# Shaping a minibinder against a Gemmataceae DUF5678 domain-containing protein

Target sequence: MSAPDPSGPATATAAPPDPTPADADALFASAFWFDTHATAELIEPYRGMHVAILGEQIIDADSDKESLFRRLDAQDALPPYRVLIRYVPTEEEAWSGLW

Starting binder: MEEEKIYEILLDVFRDIIKEGKPDKEEIKKRLAKADELSKEEKKAVADILLSLVERVNFDNSDDGLEEILAIAEEIAIKLAER

Backbone model:
Amino acid sequence: MSAPDPSGPATATAAPPDPTPADADALFASAFWFDTHATAELIEPYRGMHVAILGEQIIDADSDKESLFRRLDAQDALPPYRVLIRYVPTEEEAWSGLW
Amino acid sequence: MEEEKIYEILLDVFRDIIKEGKPDKEEIKKRLAKADELSKEEKKAVADILLSLVERVNFDNSDDGLEEILAIAEEIAIKLAER
Repeated sequence: MSAPDPSGPATATAAPPDPTPADADALFASAFWFDTHATAELIEPYRGMHVAILGEQIIDADSDKESLFRRLDAQDALPPYRVLIRYVPTEEEAWSGLW
Repeated sequence: MEEEKIYEILLDVFRDIIKEGKPDKEEIKKRLAKADELSKEEKKAVADILLSLVERVNFDNSDDGLEEILAIAEEIAIKLAER
């Protein structure tokens, strides 16, 4: 009986690596980027939604947080520990200061 | 010495937040208040990052998720202590 681990037939799901200093750097860069570049032009399409940020980009968004997370989890190519999730308030929430 | 204090404060804050489960942004900010050497912008970034990580781990309901958050929190604390 050969081992069940021939290298060819299955796409291996990569185990997530341990976090690195570069992961922390990327998260800070995304957090600072979003805070300094979240102008009205950038965020208007995303009001009332959760956004997924990688690097200096919004890569996905959904008003339903669980749907967003499921899509992110399904993407094996996304780096673990580097996607920052932020909520973008509606205009009403932003004006009220209650979010 | 002051840098080592920042590192220890941040790790204690991260461990408390993670062990308590479901912190919100205001609770994270309150716990980071001890880290007076961080700028307001740095405290906000840390709070945003931790909330993002905690919410993702809570959604995944992973037994290993808390250790993953702690490992990232450690890298964050090192980065901030070295700046």

The target site combines a hydrophobic patch (L27, F28, A31, F32), a proline-rich loop (P19 to P21), a strand (L84 to R86) and a helix carrying K65, F69 and D73. The binder meets it with helices 3 and 4. All structures and binding effects here are computed rather than measured, and may be mistaken.

Each design is made from, and compared with, the best so far, called the parent. Substitutions are always in the binder.

## The hydrophobic patch and its neighbors

Q: What does V46I+E55L+E75P do?

A: Predicted affinity decreases sharply, and no reliable complex emerges. In the parent, V46 touches target F28, E55 pairs with target K65, and E75 meets target T20 and P21. Proline may disrupt helix 4, though the lost charge pair could also matter.

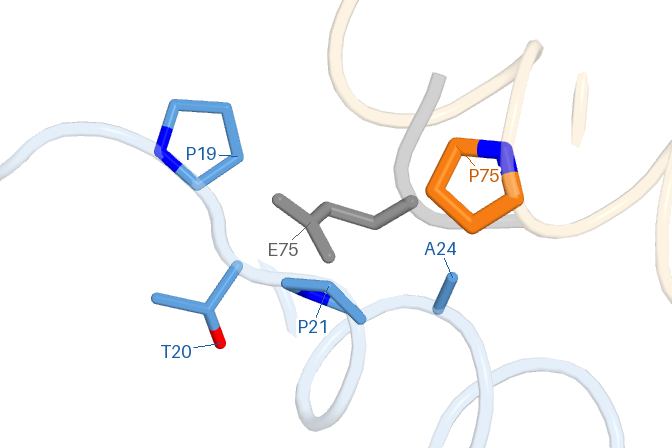
E75P beside target P19, T20 and P21, with the old side chain gray, the new one orange and target residues blue. Here and below, any dashes link polar atoms that lie close in one sampled model; the text counts only contacts that most of the models share.

Q: How does A45K+L80K fare?

A: It is predicted to bind far more weakly, with no dependable placement. A45 and L80 both rest against target F28, where burying charged lysines is probably costly.

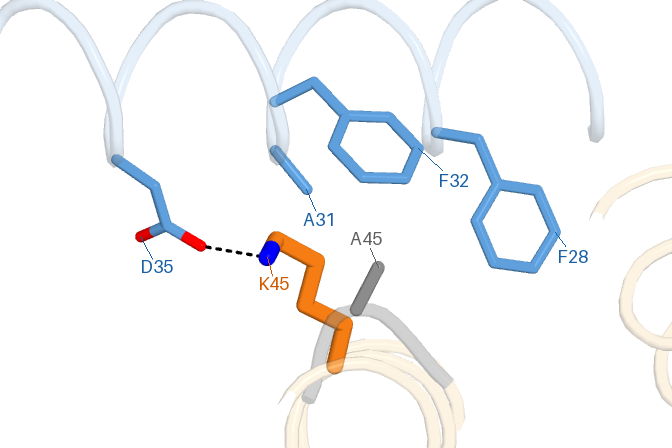
A45K near target F28 and F32.

Q: What about R15E+E75Y+K79Y?

A: Predicted affinity increases, making this the parent. Y75 keeps target T20 and P21 and adds P19. Y79 trades a salt bridge with target D25 for packing, still touching F28. Aromatic rings plausibly cover these surfaces better, although R15E, outside the interface, may contribute.

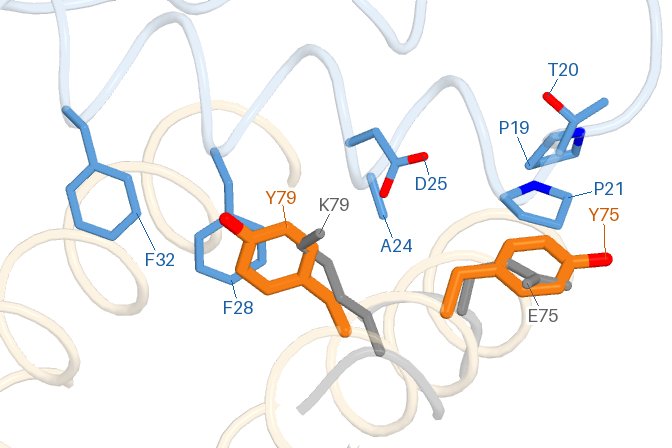
E75Y+K79Y with target P19, P21, D25 and F28.

Q: What follows from E41D+D48E+R56F?

A: Predicted binding is essentially unchanged, so the parent stays. Position 41 still grazes target F32, and E48 preserves the salt bridge to target R86. F56 keeps target F69 but loses L72 and the D73 bridge, suggesting that bridge is dispensable.

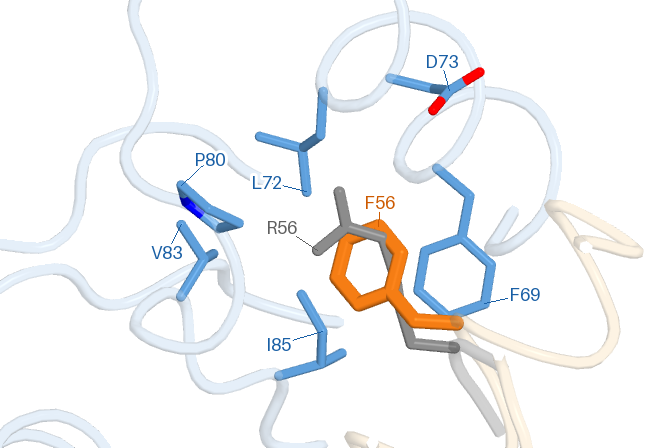
R56F near target F69, L72 and D73.

Q: How does K25V+A45L+I76F compare?

A: It comes out far behind in the prediction. V25 loses a glancing contact with target W99, L45 exchanges target F32 for A31, and F76 adds target A24. The extra bulk may shift the helices, since Y75 also leaves target P19.

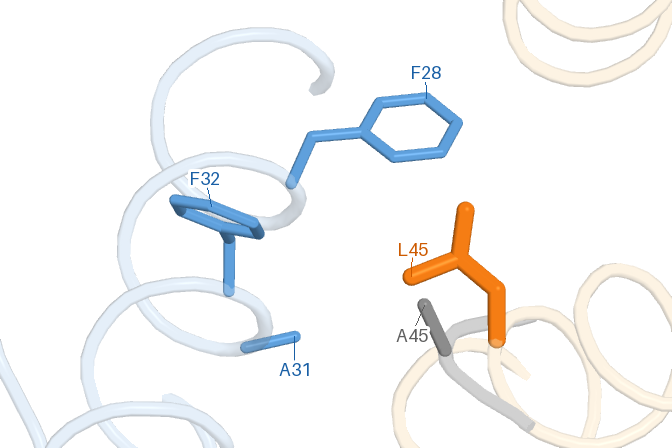
A45L beside target F28, A31 and F32.

Q: What happens with K29I+I49K+A71E?

A: The design is predicted to bind much worse, and its position becomes uncertain. Binder K29 has no lasting contact, but I49 sits among target L27, F28 and A31, and A71 on target P19. Charges probably suit these nonpolar spots poorly.

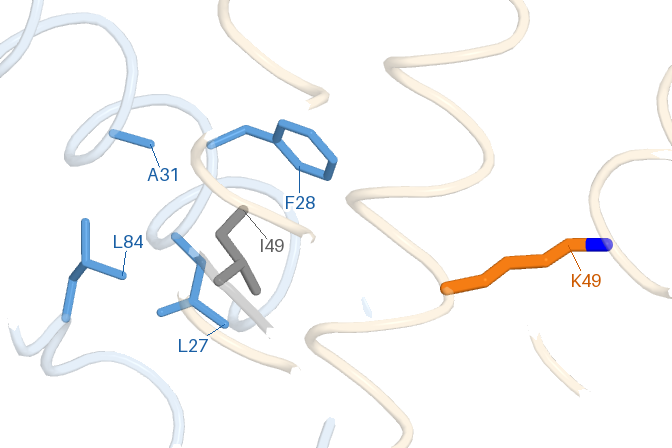
I49K overlaid on the parent's pose, near target L27, F28 and A31.

## The target's F69 helix and adjoining strand

Q: What is the effect of F59M+I76T?

A: The pair is predicted to diminish binding. M59 keeps target E66 and F69 but swaps R70 for K65. T76 still touches target F28, while I49 loses target A31. Either giving up the ring at 59 or placing a polar group at 76 could weaken packing.

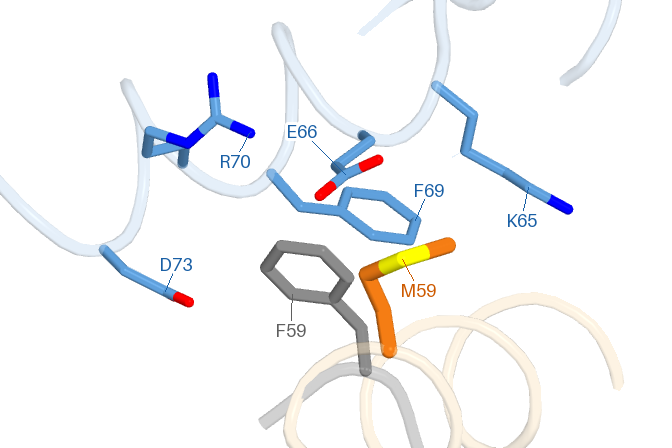
F59M with target K65, E66, F69 and R70.

Q: Where does M1S+I6L+R56E land?

A: It comes out ahead in the prediction and becomes the parent. Positions 1 and 6 lie outside the interface. R56 packs against target F69 and L72 and pairs with D73, whereas E56 only brushes F69. These contacts do not explain the gain.

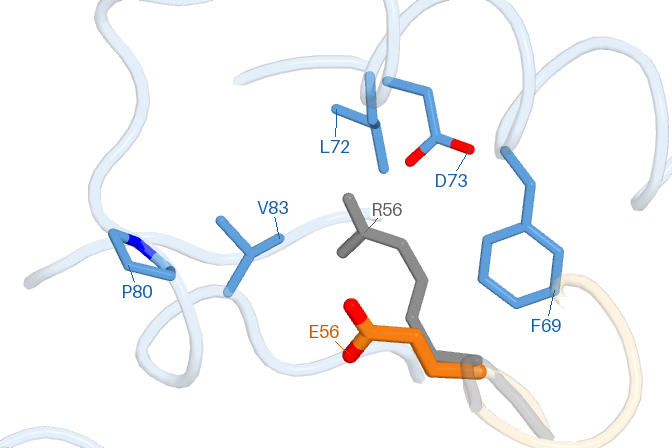
R56E near target F69, L72 and D73.

Q: What does D48E+I49F+S52W bring?

A: Predicted affinity decreases greatly, leaving no convincing complex. Parent S52 hydrogen-bonds to the backbone of target I85, and I49 fits the hydrophobic patch. Large rings may crowd both places. D48E seems less suspect, having kept its bridge to target R86 earlier.

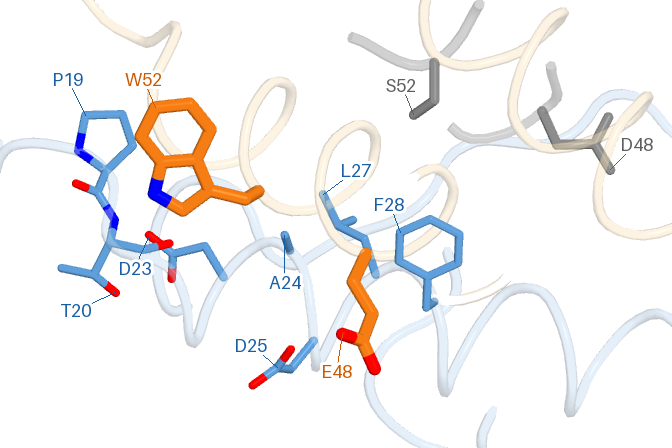
S52W+D48E overlaid on the parent's pose, with target residues including A24, L27 and F28.

## The target surfaces facing binder helix 4

Q: How does I49Q+E68R+I72L turn out?

A: It is predicted to bind much more weakly and cannot be placed reliably. Glutamine brings polarity to the hydrophobic patch. Parent E68 and I72 both touch target P19 and Y81, with E68 hydrogen-bonding to Y81, so any of these substitutions could be responsible.

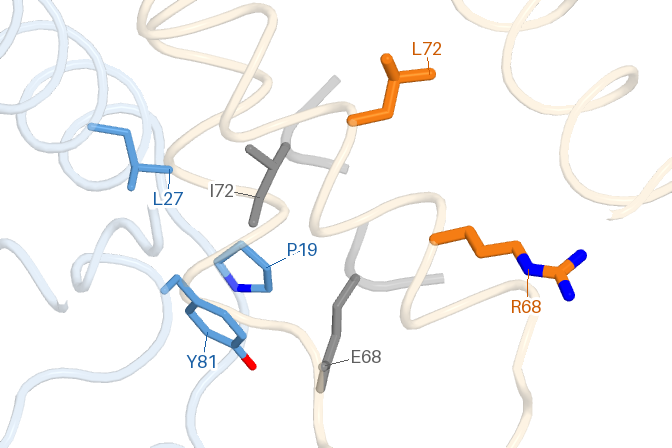
E68R+I72L overlaid on the parent's pose, near target P19 and Y81.

Q: And K44R+E56S+Y75F?

A: This design falls far behind in the prediction, without a trustworthy binding arrangement. In the parent, K44 pairs with target D35, E56 grazes target F69, and Y75 covers the proline-rich loop. With the charge at 44 and the ring at 75 retained, the cause is unclear.

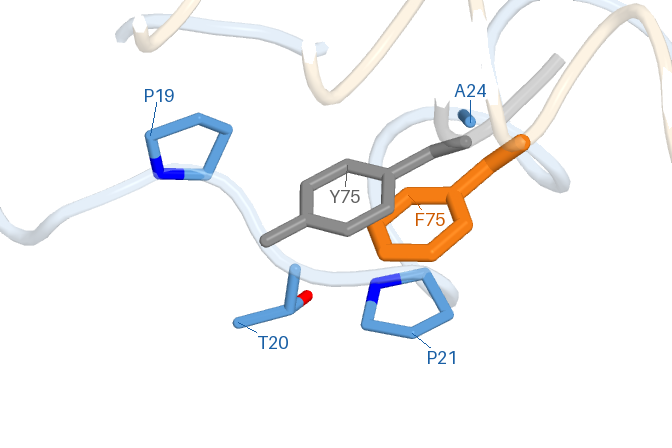
Y75F beside target P19, T20 and P21.

Q: What comes of I76T+L80F?

A: Predicted affinity decreases steeply, and the docking is unresolved. I76 and L80 both lean on target F28. T76 retained that contact in an earlier design, so the ring at 80, or the combination, may spoil the fit.

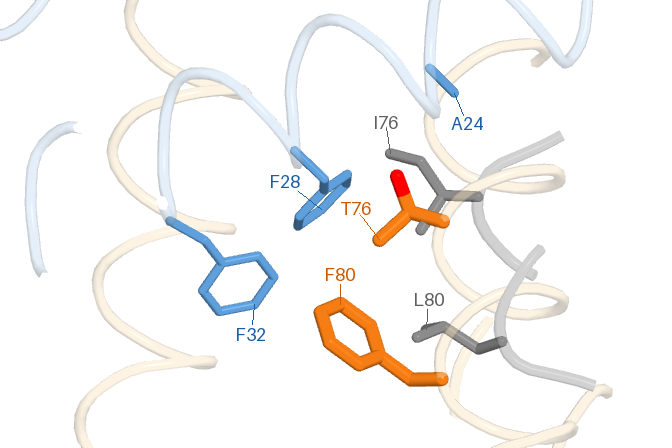
I76T+L80F near target A24, F28 and F32.

## The charged rim and the central contacts

Q: What does F14L+D60R change?

A: It is predicted to bind more tightly and becomes the parent. D60 places a negative charge near target D73, whereas R60 forms a salt bridge with it. Turning repulsion into attraction is the likely benefit, even as E68 loses target P19. L14 makes no steady contact, but its share cannot be separated.

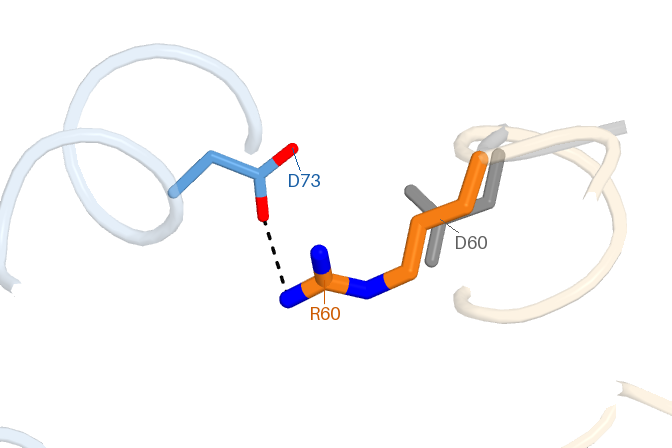
D60R beside target D73.

Q: How does S52F+I76F+Y79L perform?

A: These substitutions are predicted to diminish binding severely, with no credible placement. Rings replace S52 against target I85 and I76 against target F28, possibly overfilling both sites. The Y79 ring covering target D25 and F28 also disappears.

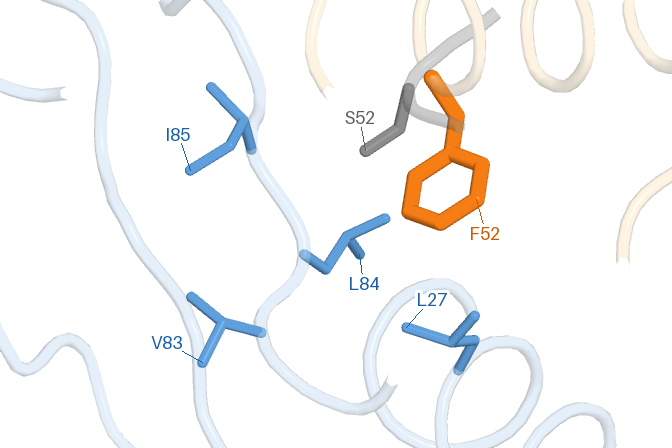
S52F near target L27, L84 and I85.

Q: What results from I49V+I76M+L80R?

A: The design is predicted to bind far worse. V49 retains only target L27, M76 just skims target A24, and R80 finds no stable partner. All three positions lose target F28, and a new contact there from binder E42 apparently cannot compensate.

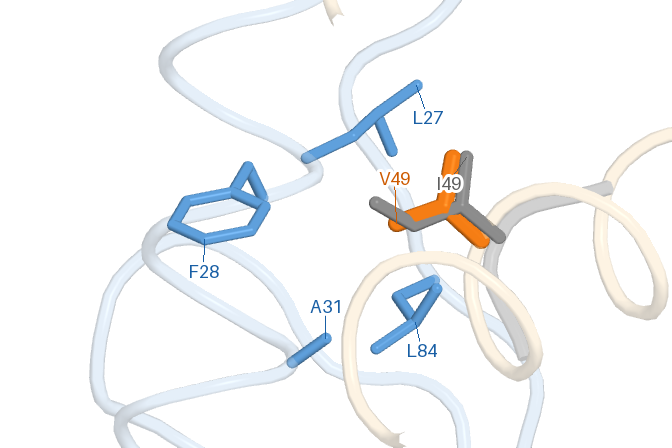
I49V with target L27, F28 and A31.

Q: Where does S52Y+E56M+A71Y stand?

A: It ends up far behind in the prediction. Y52 gains target F69 but loses the backbone hydrogen bond to I85. Parent E56 by now touches target F69 and I85, whereas M56 keeps only F69. Y71 adds target D18. Bulk may displace helix 3, as K44 and A45 lose packing against target D35 and F32.

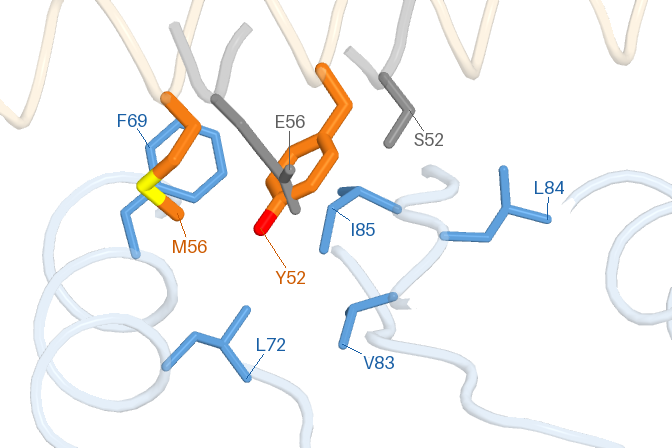
S52Y+E56M near target F69 and I85.

Q: What does D48E+E55D+Y75A do?

A: Predicted affinity holds about level, and the parent is kept. E48 and D55 preserve the salt bridges to target R86 and K65. A75 loses target P21, but binder I78 and Y79 pick it up, perhaps offsetting the missing ring.

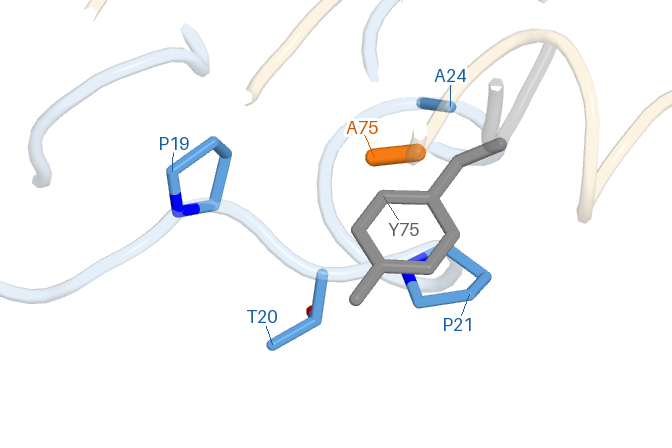
Y75A beside target P19, T20 and P21.

Q: How about D48A+R60E+Y79H?

A: It is predicted to bind more weakly. A48 cannot form the salt bridge to target R86, and E60 again sets a negative charge beside target D73. H79 keeps target F28 and hydrogen-bonds to D25, so the lost charge pairs are the likelier cause.

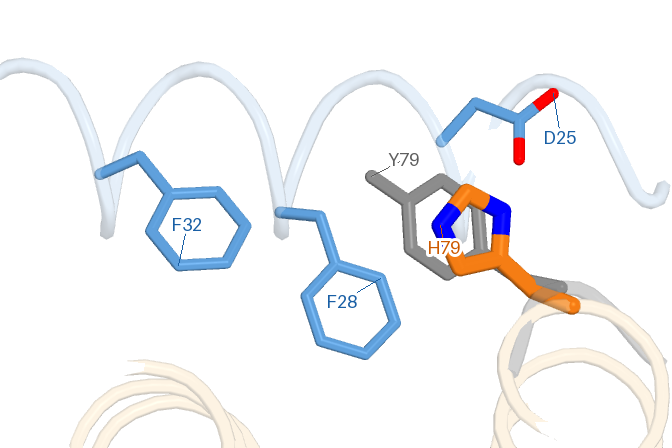
Y79H with target D25 and F28.

Q: What happens with E42K+A45K+E56S?

A: Predicted affinity decreases substantially. K42 loses a faint contact with target F32, and S56 only grazes target F69 and P80. K45 gains a salt bridge to target D35 but leaves F28, while R60 loses its bridge to target D73. The new pairing seems a poor exchange.

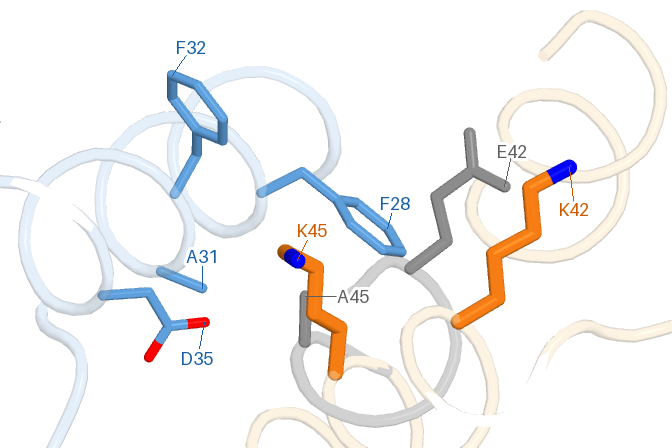
A45K+E42K near target F28, F32 and D35.

## The whole interface

The best design carries M1S+I6L+F14L+R15E+R56E+D60R+E75Y+K79Y and is predicted to bind far better than the start.

Final binder: SEEEKLYEILLDVLEDIIKEGKPDKEEIKKRLAKADELSKEEKKAVADILLSLVEEVNFRNSDDGLEEILAIAEYIAIYLAER

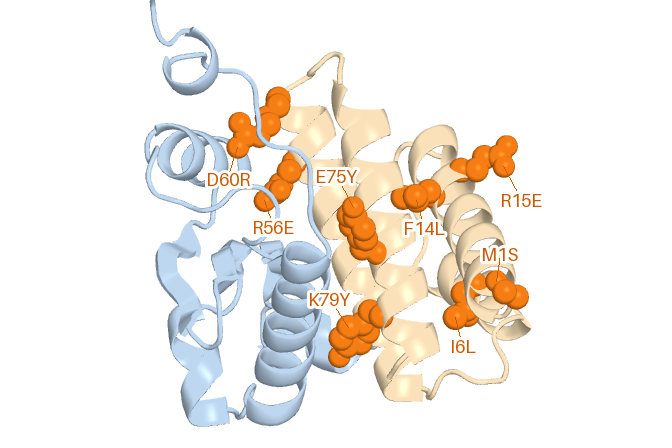
The final complex, with the target pale blue, the binder pale orange and substituted side chains as orange spheres.

Because substitutions come in groups, preferences at single positions are inferences. The predictions favor a close nonpolar fit around target F28, supplied by binder A45, V46, I49, I76 and L80, and a small serine at 52 that hydrogen-bonds to the backbone of target I85. They favor tyrosines at 75 and 79, although alanine at 75 is tolerated in one combination. Binder E68, A71 and I72 cover target Y81 and P19.

At the rim, the predictions favor complementary charges: positive at 44 and 60 for target D35 and D73, negative at 48 and 55 for target R86 and K65. Position 56 needs no salt bridge. They disfavor charged, polar or bulkier replacements among the nonpolar residues around target F28, large rings at 52, and proline within helix 4.